Mutating a nanobody against a putative quinol monooxygenase

The starting design is a 125-residue nanobody that sits across helices and a strand of a putative quinol monooxygenase from Clostridium. All structures and binding changes here come from computation, and none has been seen in an experiment.

Target sequence: MAFIIVAQHELKNDKINDFIHSLKPLIDETRCSHEGCVNYELFQDLENPALITMIEEWKDQDALDKHMQSLLFKKTIAEFGEYLKAPVRINRYQRV

Starting nanobody: QVQLVESGGGSVQAGGSLRLSCAASGSTSSLYMAGWFRQAPGKEREGVAALAADDGSTYYADSVKGRFTVSLDNAKNTVYLQMNSLKPEDTALYYCAAFILTRGPGGSSTLTFYWGQGTQVTVSA

Computed backbone of the complex, before any changes:
């Protein structure tokens, strides 16, 4: 069953643009090549520029698992320690 | 909770080798990745090496590729960084990091980075 992921990233103020740029290759690969990706978009909070949120839609859990196992995803996550000031909060939703 | 303790830092002449160790304790069953970061004086903290828990794949910064090797000893819950052919530019405070994916109620998750206190590496010309 398809579901929505909302992943919230709180960034160091001087790392916001670096983080966004580091994610562009992953966003492109995910949208074009990761089977079962329905949507994968990055958003900036209008009130807090350091709050960057990824909103994703996946066909099923196997699709998300394969995405998280990909080389580019792991490479991207390996760099997050340079950017984040707080843990990433990740929530799952279904449409009503 | 995860606690990380680094050791193995010290001083060495250029061309020398050091092996850093990072002993992990606590709730490590949800480990996603482990790695090493460094911060030189006046520089920002940068990623050095990382190892993925699921398949053991490794990732290196270009500046250390071919000289540094990251590895994991599961029996000891210890992550290592073997540093060969050291250069003065490698002088930095080296931090171990553990990337833990924790699942909470209602299907929520948190990706948390745990940090060690750091171990100093100094490479003389």

Residues are numbered sequentially along each chain, not by an antibody scheme. The nanobody's CDR1 and CDR2 loops face the helical surface, where its D54 and D55 form salt bridges with target K74. CDR3 reaches from that surface to the strand, making backbone hydrogen bonds with target V88 and I90, while framework residues lie against target G81 and E82. Each candidate adds one mutation to the incumbent, the best nanobody so far, and is compared with it.

A52->K, in CDR2, is predicted to bind far worse. The alanine rests against target K74, and with lysine in its place the nanobody cannot be positioned reliably. A long, positive side chain probably both crowds and repels the target's lysine.

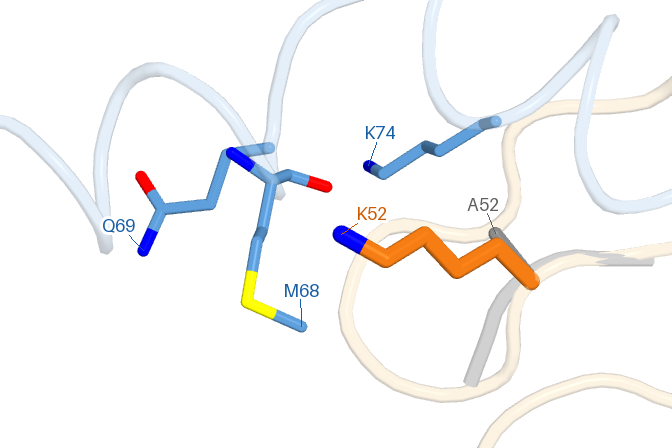
A52->K laid onto the earlier design's pose near target M68, Q69 and K74, with the old side chain gray, the new one orange and target residues blue. The close-ups each come from a single predicted structure, whose polar contacts are dashed; the text goes by what most predictions agree on, which may be fewer bonds.

Y32->L, in CDR1, comes out behind in the prediction. The tyrosine hydrogen-bonds to the backbone of target M68 and lies against F73 and I77, whereas leucine keeps no lasting contact. It is hydrophobic too, but may lack the reach and flat face this patch needs.

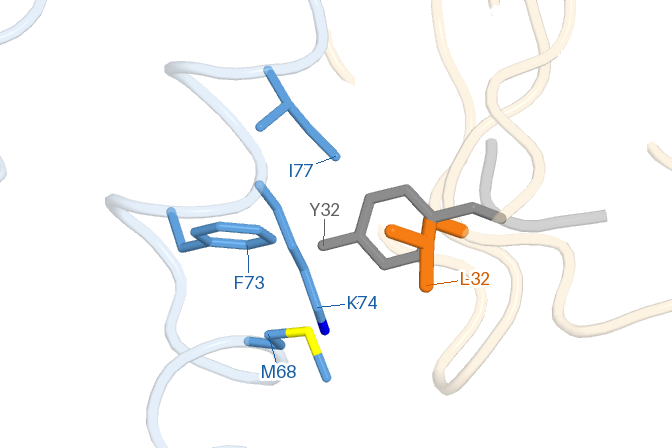
Y32->L beside target M68, F73, K74 and I77.

S108->N, in CDR3, is expected to help. The serine only grazes target I90 and N91. Asparagine settles against N91 and hydrogen-bonds both to it and to the backbone of R92, so the gain plausibly comes from a longer polar side chain reaching partners along the strand. This candidate becomes the incumbent.

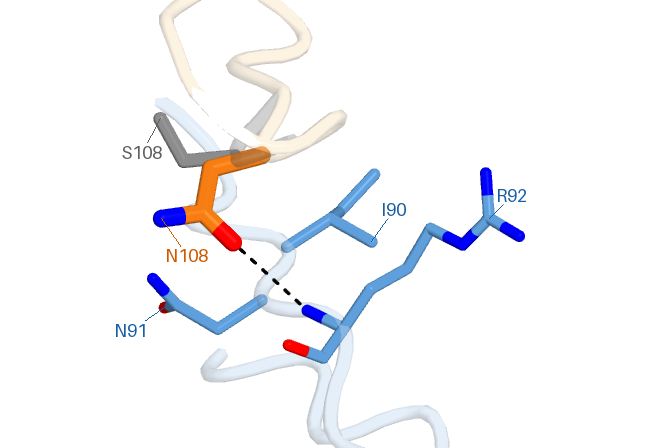
S108->N with target I90, N91 and R92.

Next door, S109->V is predicted to bind worse. Serine and valine both touch target I90 and make the same backbone hydrogen bond with it, so the contacts do not explain the loss.

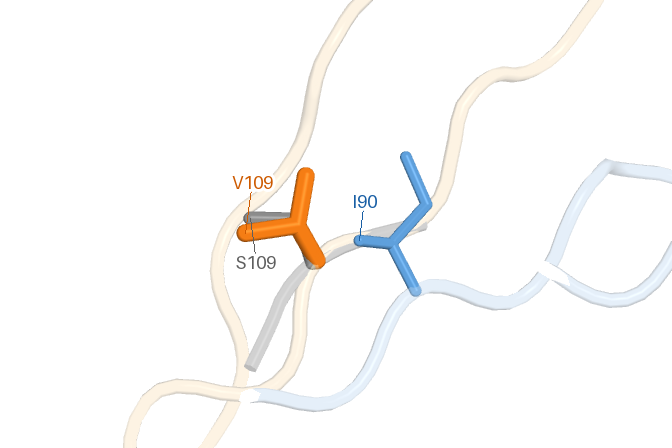
S109->V next to target I90.

D54->G, in CDR2, falls far behind in the prediction. The aspartate's salt bridge with target K74 disappears, and glycine makes no consistent contact in return. Losing the charge pair is the likely cost, though glycine may also loosen the loop.

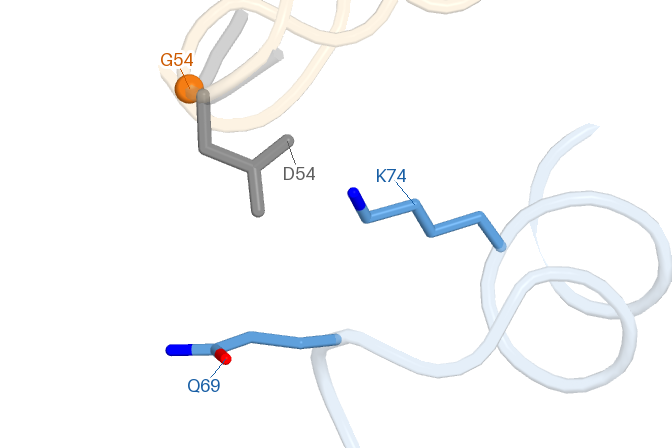
D54->G near target Q69 and K74.

D55->V is expected to hurt badly. It removes the other salt bridge to target K74, and the complex no longer has a dependable predicted arrangement. Valine offers nothing to a positive charge, and the remaining aspartate apparently cannot compensate.

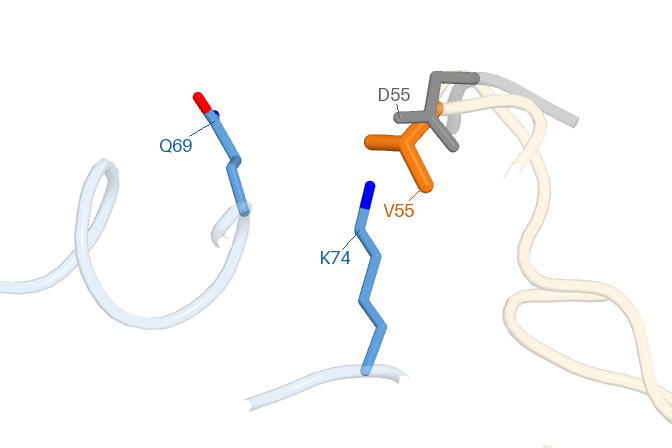
D55->V laid onto the earlier design's pose, near target Q69 and K74.

With S109->P, the nanobody is predicted to bind far worse. Proline still touches target I90, but the backbone hydrogen bond is gone. Proline has no amide hydrogen to donate and restricts the backbone, which suits strand pairing poorly. That may be why it fares worse than valine, which keeps the bond.

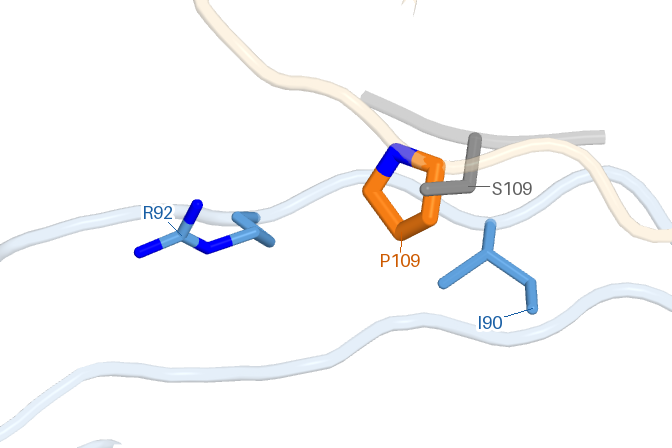
S109->P with target I90 and R92.

T110->V, in CDR3, comes out ahead in the prediction. Threonine brushes target P87 and V88, and valine brushes these and R89. Swapping a hydroxyl for a methyl preserves the branched shape that favors an extended backbone and may ease burial, but such faint contacts leave the reason uncertain. The incumbent now carries N108 and V110.

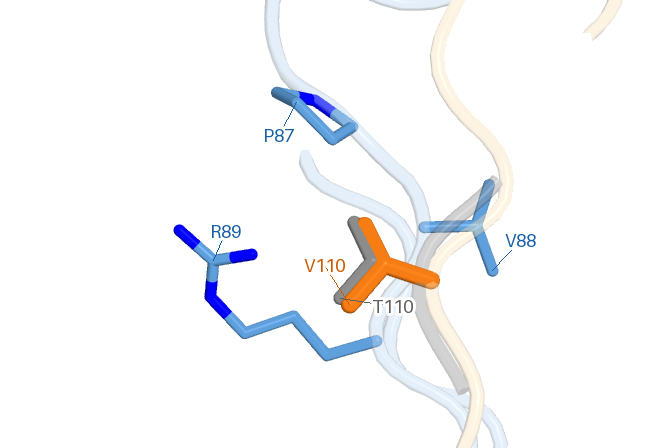
T110->V alongside target P87, V88 and R89.

D55->Y is predicted to bind much worse. Tyrosine gives up the salt bridge to target K74 and leans on L71 instead, and the whole nanobody shifts. Its Y32 and L111 gain contact with target M68, and its F113 with P87. However, its G47 loses a backbone hydrogen bond to target E82, and its Y59 leaves K74 and K75. The new packing seems a poor trade for the charge pair and the original seating.

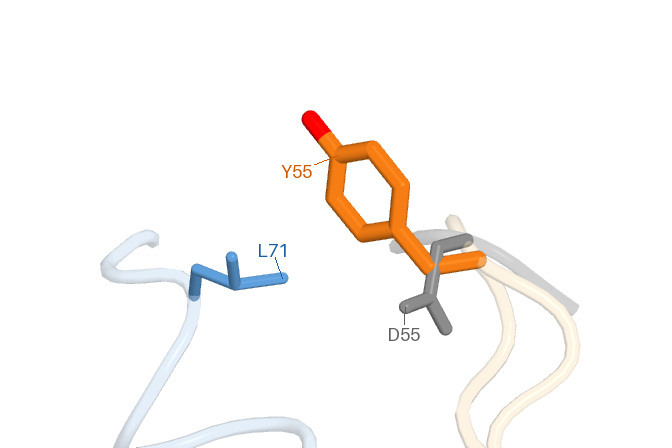
D55->Y beside target L71, with the old binder laid onto the new pose.

F113->P, in CDR3, leaves predicted binding about level. Phenylalanine covers target F80, G81 and L84, while proline reaches only L84. Nanobody F99 picks up target G81 as F37 loses it, and the G47 bond to target E82 and the packing of S109 against target I90 both lapse. That these losses cost so little suggests the large ring is not essential. The incumbent keeps phenylalanine.

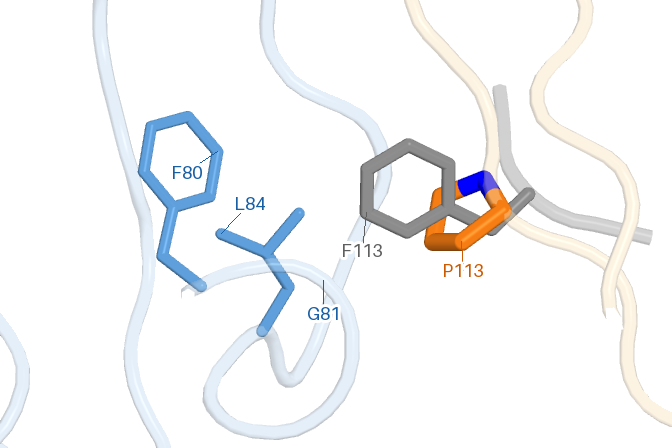
F113->P with target F80, G81 and L84.

D54->S is expected to hurt severely. The salt bridge to target K74 is lost, and the nanobody's placement becomes uncertain. Serine is polar and less flexible than glycine, so its similar result points to the missing charge more than to a loosened loop.

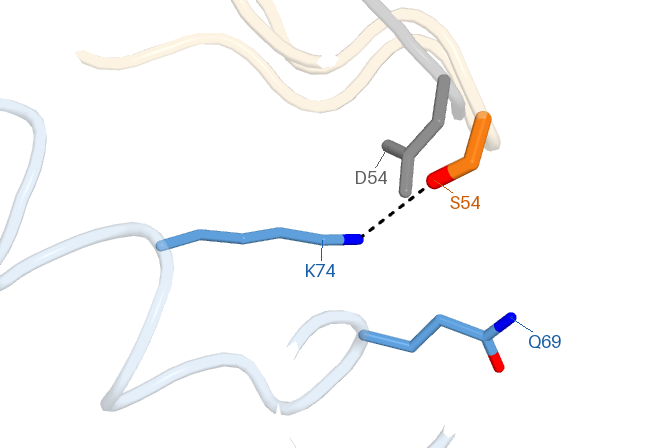
D54->S near target Q69 and K74.

The prediction puts Y59->W, in CDR2, behind the incumbent. Tryptophan keeps the tyrosine's contacts with target K74 and K75 and adds A78, but nanobody L111 stops resting against target V88. The larger ring may disturb the fit elsewhere, so touching more of the helix is not necessarily a gain.

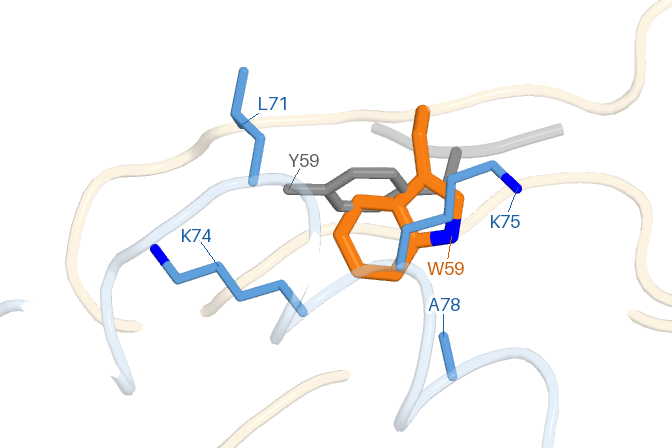
Y59->W with target L71, K74, K75 and A78.

L101->V, in CDR3, is predicted to bind far worse. Leucine only skims target M68 and I90, and the shorter valine holds neither. Nanobody S109 also loses its packing against I90. The penalty is large for such light contacts, so leucine may be supporting the shape of CDR3 where it meets the strand.

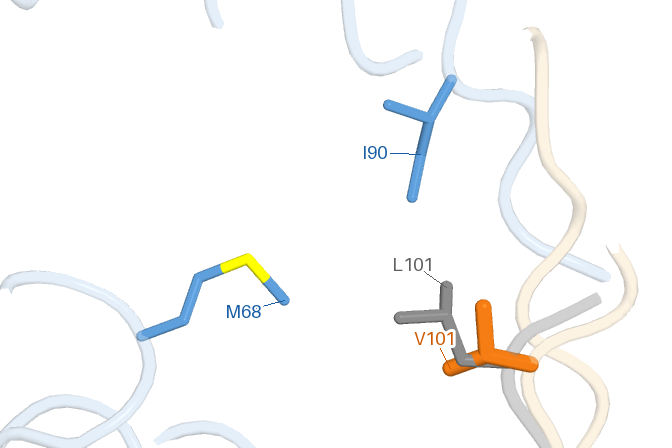
L101->V near target M68 and I90.

F113->I comes out far ahead in the prediction. Isoleucine keeps the contact with target F80 and gives up G81 and L84, so added contact cannot explain the gain. A compact hydrophobic side chain may sit more comfortably against F80 than the ring does, while proline, which brings no gain, misses F80 altogether. I113 joins N108 and V110 in the incumbent.

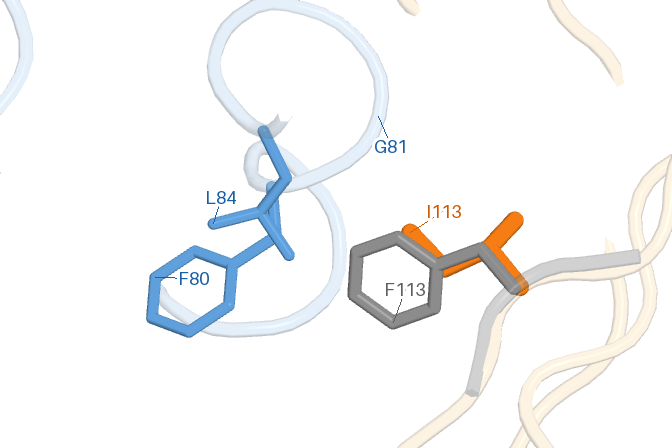
F113->I with target F80, G81 and L84.

D55->Q is expected to hurt. Glutamine makes only a glancing contact with target K74 where aspartate forms a salt bridge. The loss is milder than with valine or tyrosine, perhaps because a polar group stays near the lysine, but all three results suggest that the negative charge matters.

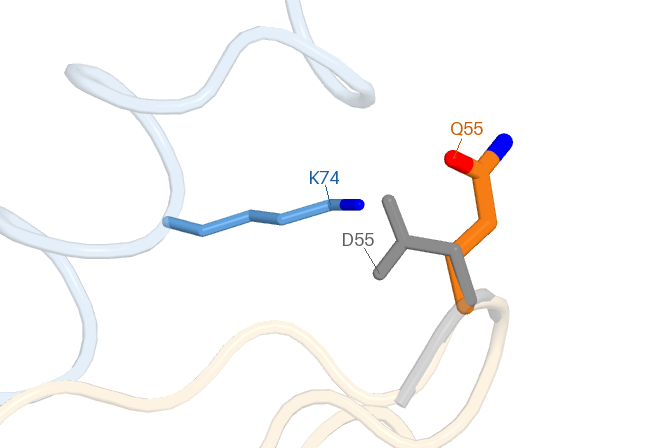
D55->Q next to target K74.

Y32->F makes no clear difference to predicted binding. Phenylalanine loses the hydrogen bond to the backbone of target M68 but stays against F73 and I77. Together with the leucine result, this implies that the ring contributes more than the hydroxyl. The incumbent retains tyrosine.

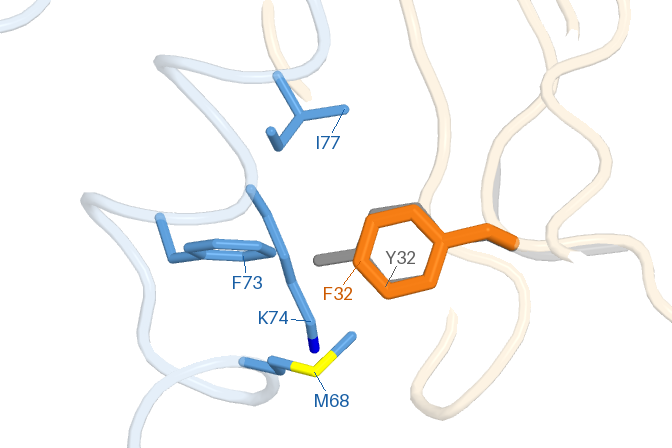
Y32->F beside target M68, F73, K74 and I77.

M33->L, in CDR1, comes out roughly even in the prediction. Methionine lies against target K74 and A78, and leucine against I77 and A78. One hydrophobic contact on the helix seems to stand in for another, and methionine stays.

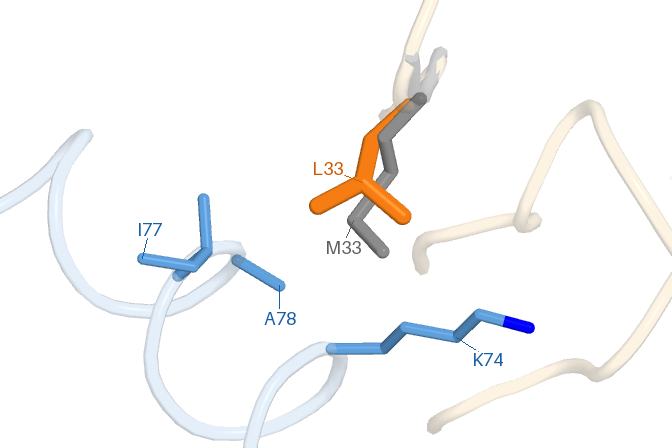
M33->L with target K74, I77 and A78.

D54->H is predicted to bind worse. Histidine loses the salt bridge to target K74, but rests against Q69 and hydrogen-bonds to it, while nanobody S57 gains a hydrogen bond to K74. These substitutes may explain why the loss is smaller than with glycine or serine, though they do not appear to replace the charge pair.

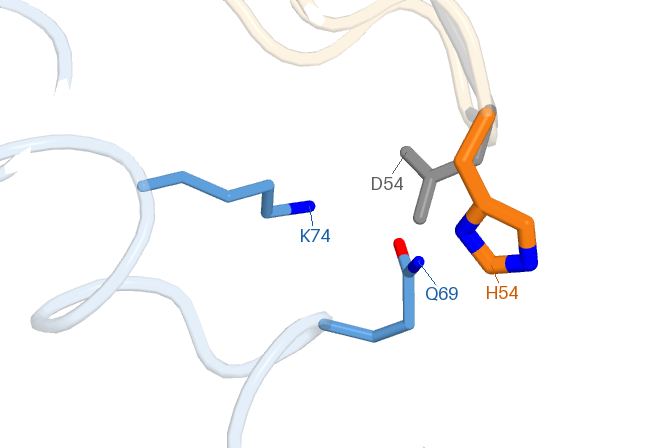
D54->H near target Q69 and K74.

The best design overall is S108->N + T110->V + F113->I, with all three mutations in CDR3. It is predicted to bind far better than the starting nanobody, and its interface is modelled with confidence.

Final nanobody: QVQLVESGGGSVQAGGSLRLSCAASGSTSSLYMAGWFRQAPGKEREGVAALAADDGSTYYADSVKGRFTVSLDNAKNTVYLQMNSLKPEDTALYYCAAFILTRGPGGNSVLTIYWGQGTQVTVSA

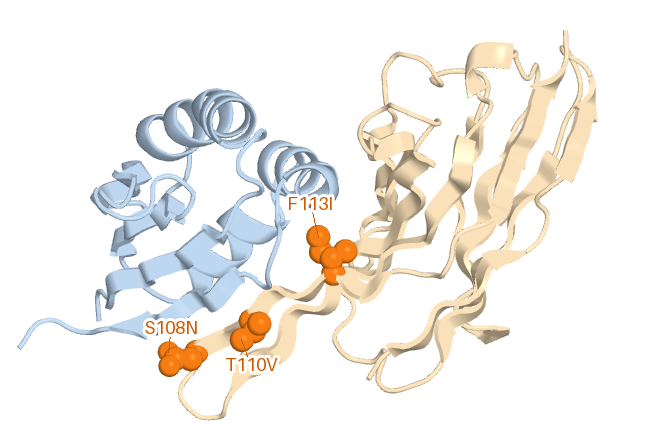
The whole final complex, with the target pale blue, the nanobody pale orange and the side chains that differ from the start as orange spheres.

On the helical surface, the predictions favor a nanobody that meets target K74 with aspartates at both 54 and 55 and keeps a small residue at 52. They favor an aromatic ring at 32 against target F73 and I77, accept methionine or leucine at 33, and prefer tyrosine to tryptophan at 59. Against target F80, isoleucine at 113 is preferred to phenylalanine or proline.

Along the strand, the predictions favor keeping the backbone hydrogen bonds from 109 and 111 to target I90 and V88, with serine at 109, valine at 110 and leucine at 101. Asparagine at 108 adds hydrogen bonds to target N91 and R92. The changes they most disfavor are removing either negative charge beside K74, placing a lysine next to it, shortening the leucine at 101, and interrupting the strand pairing with proline.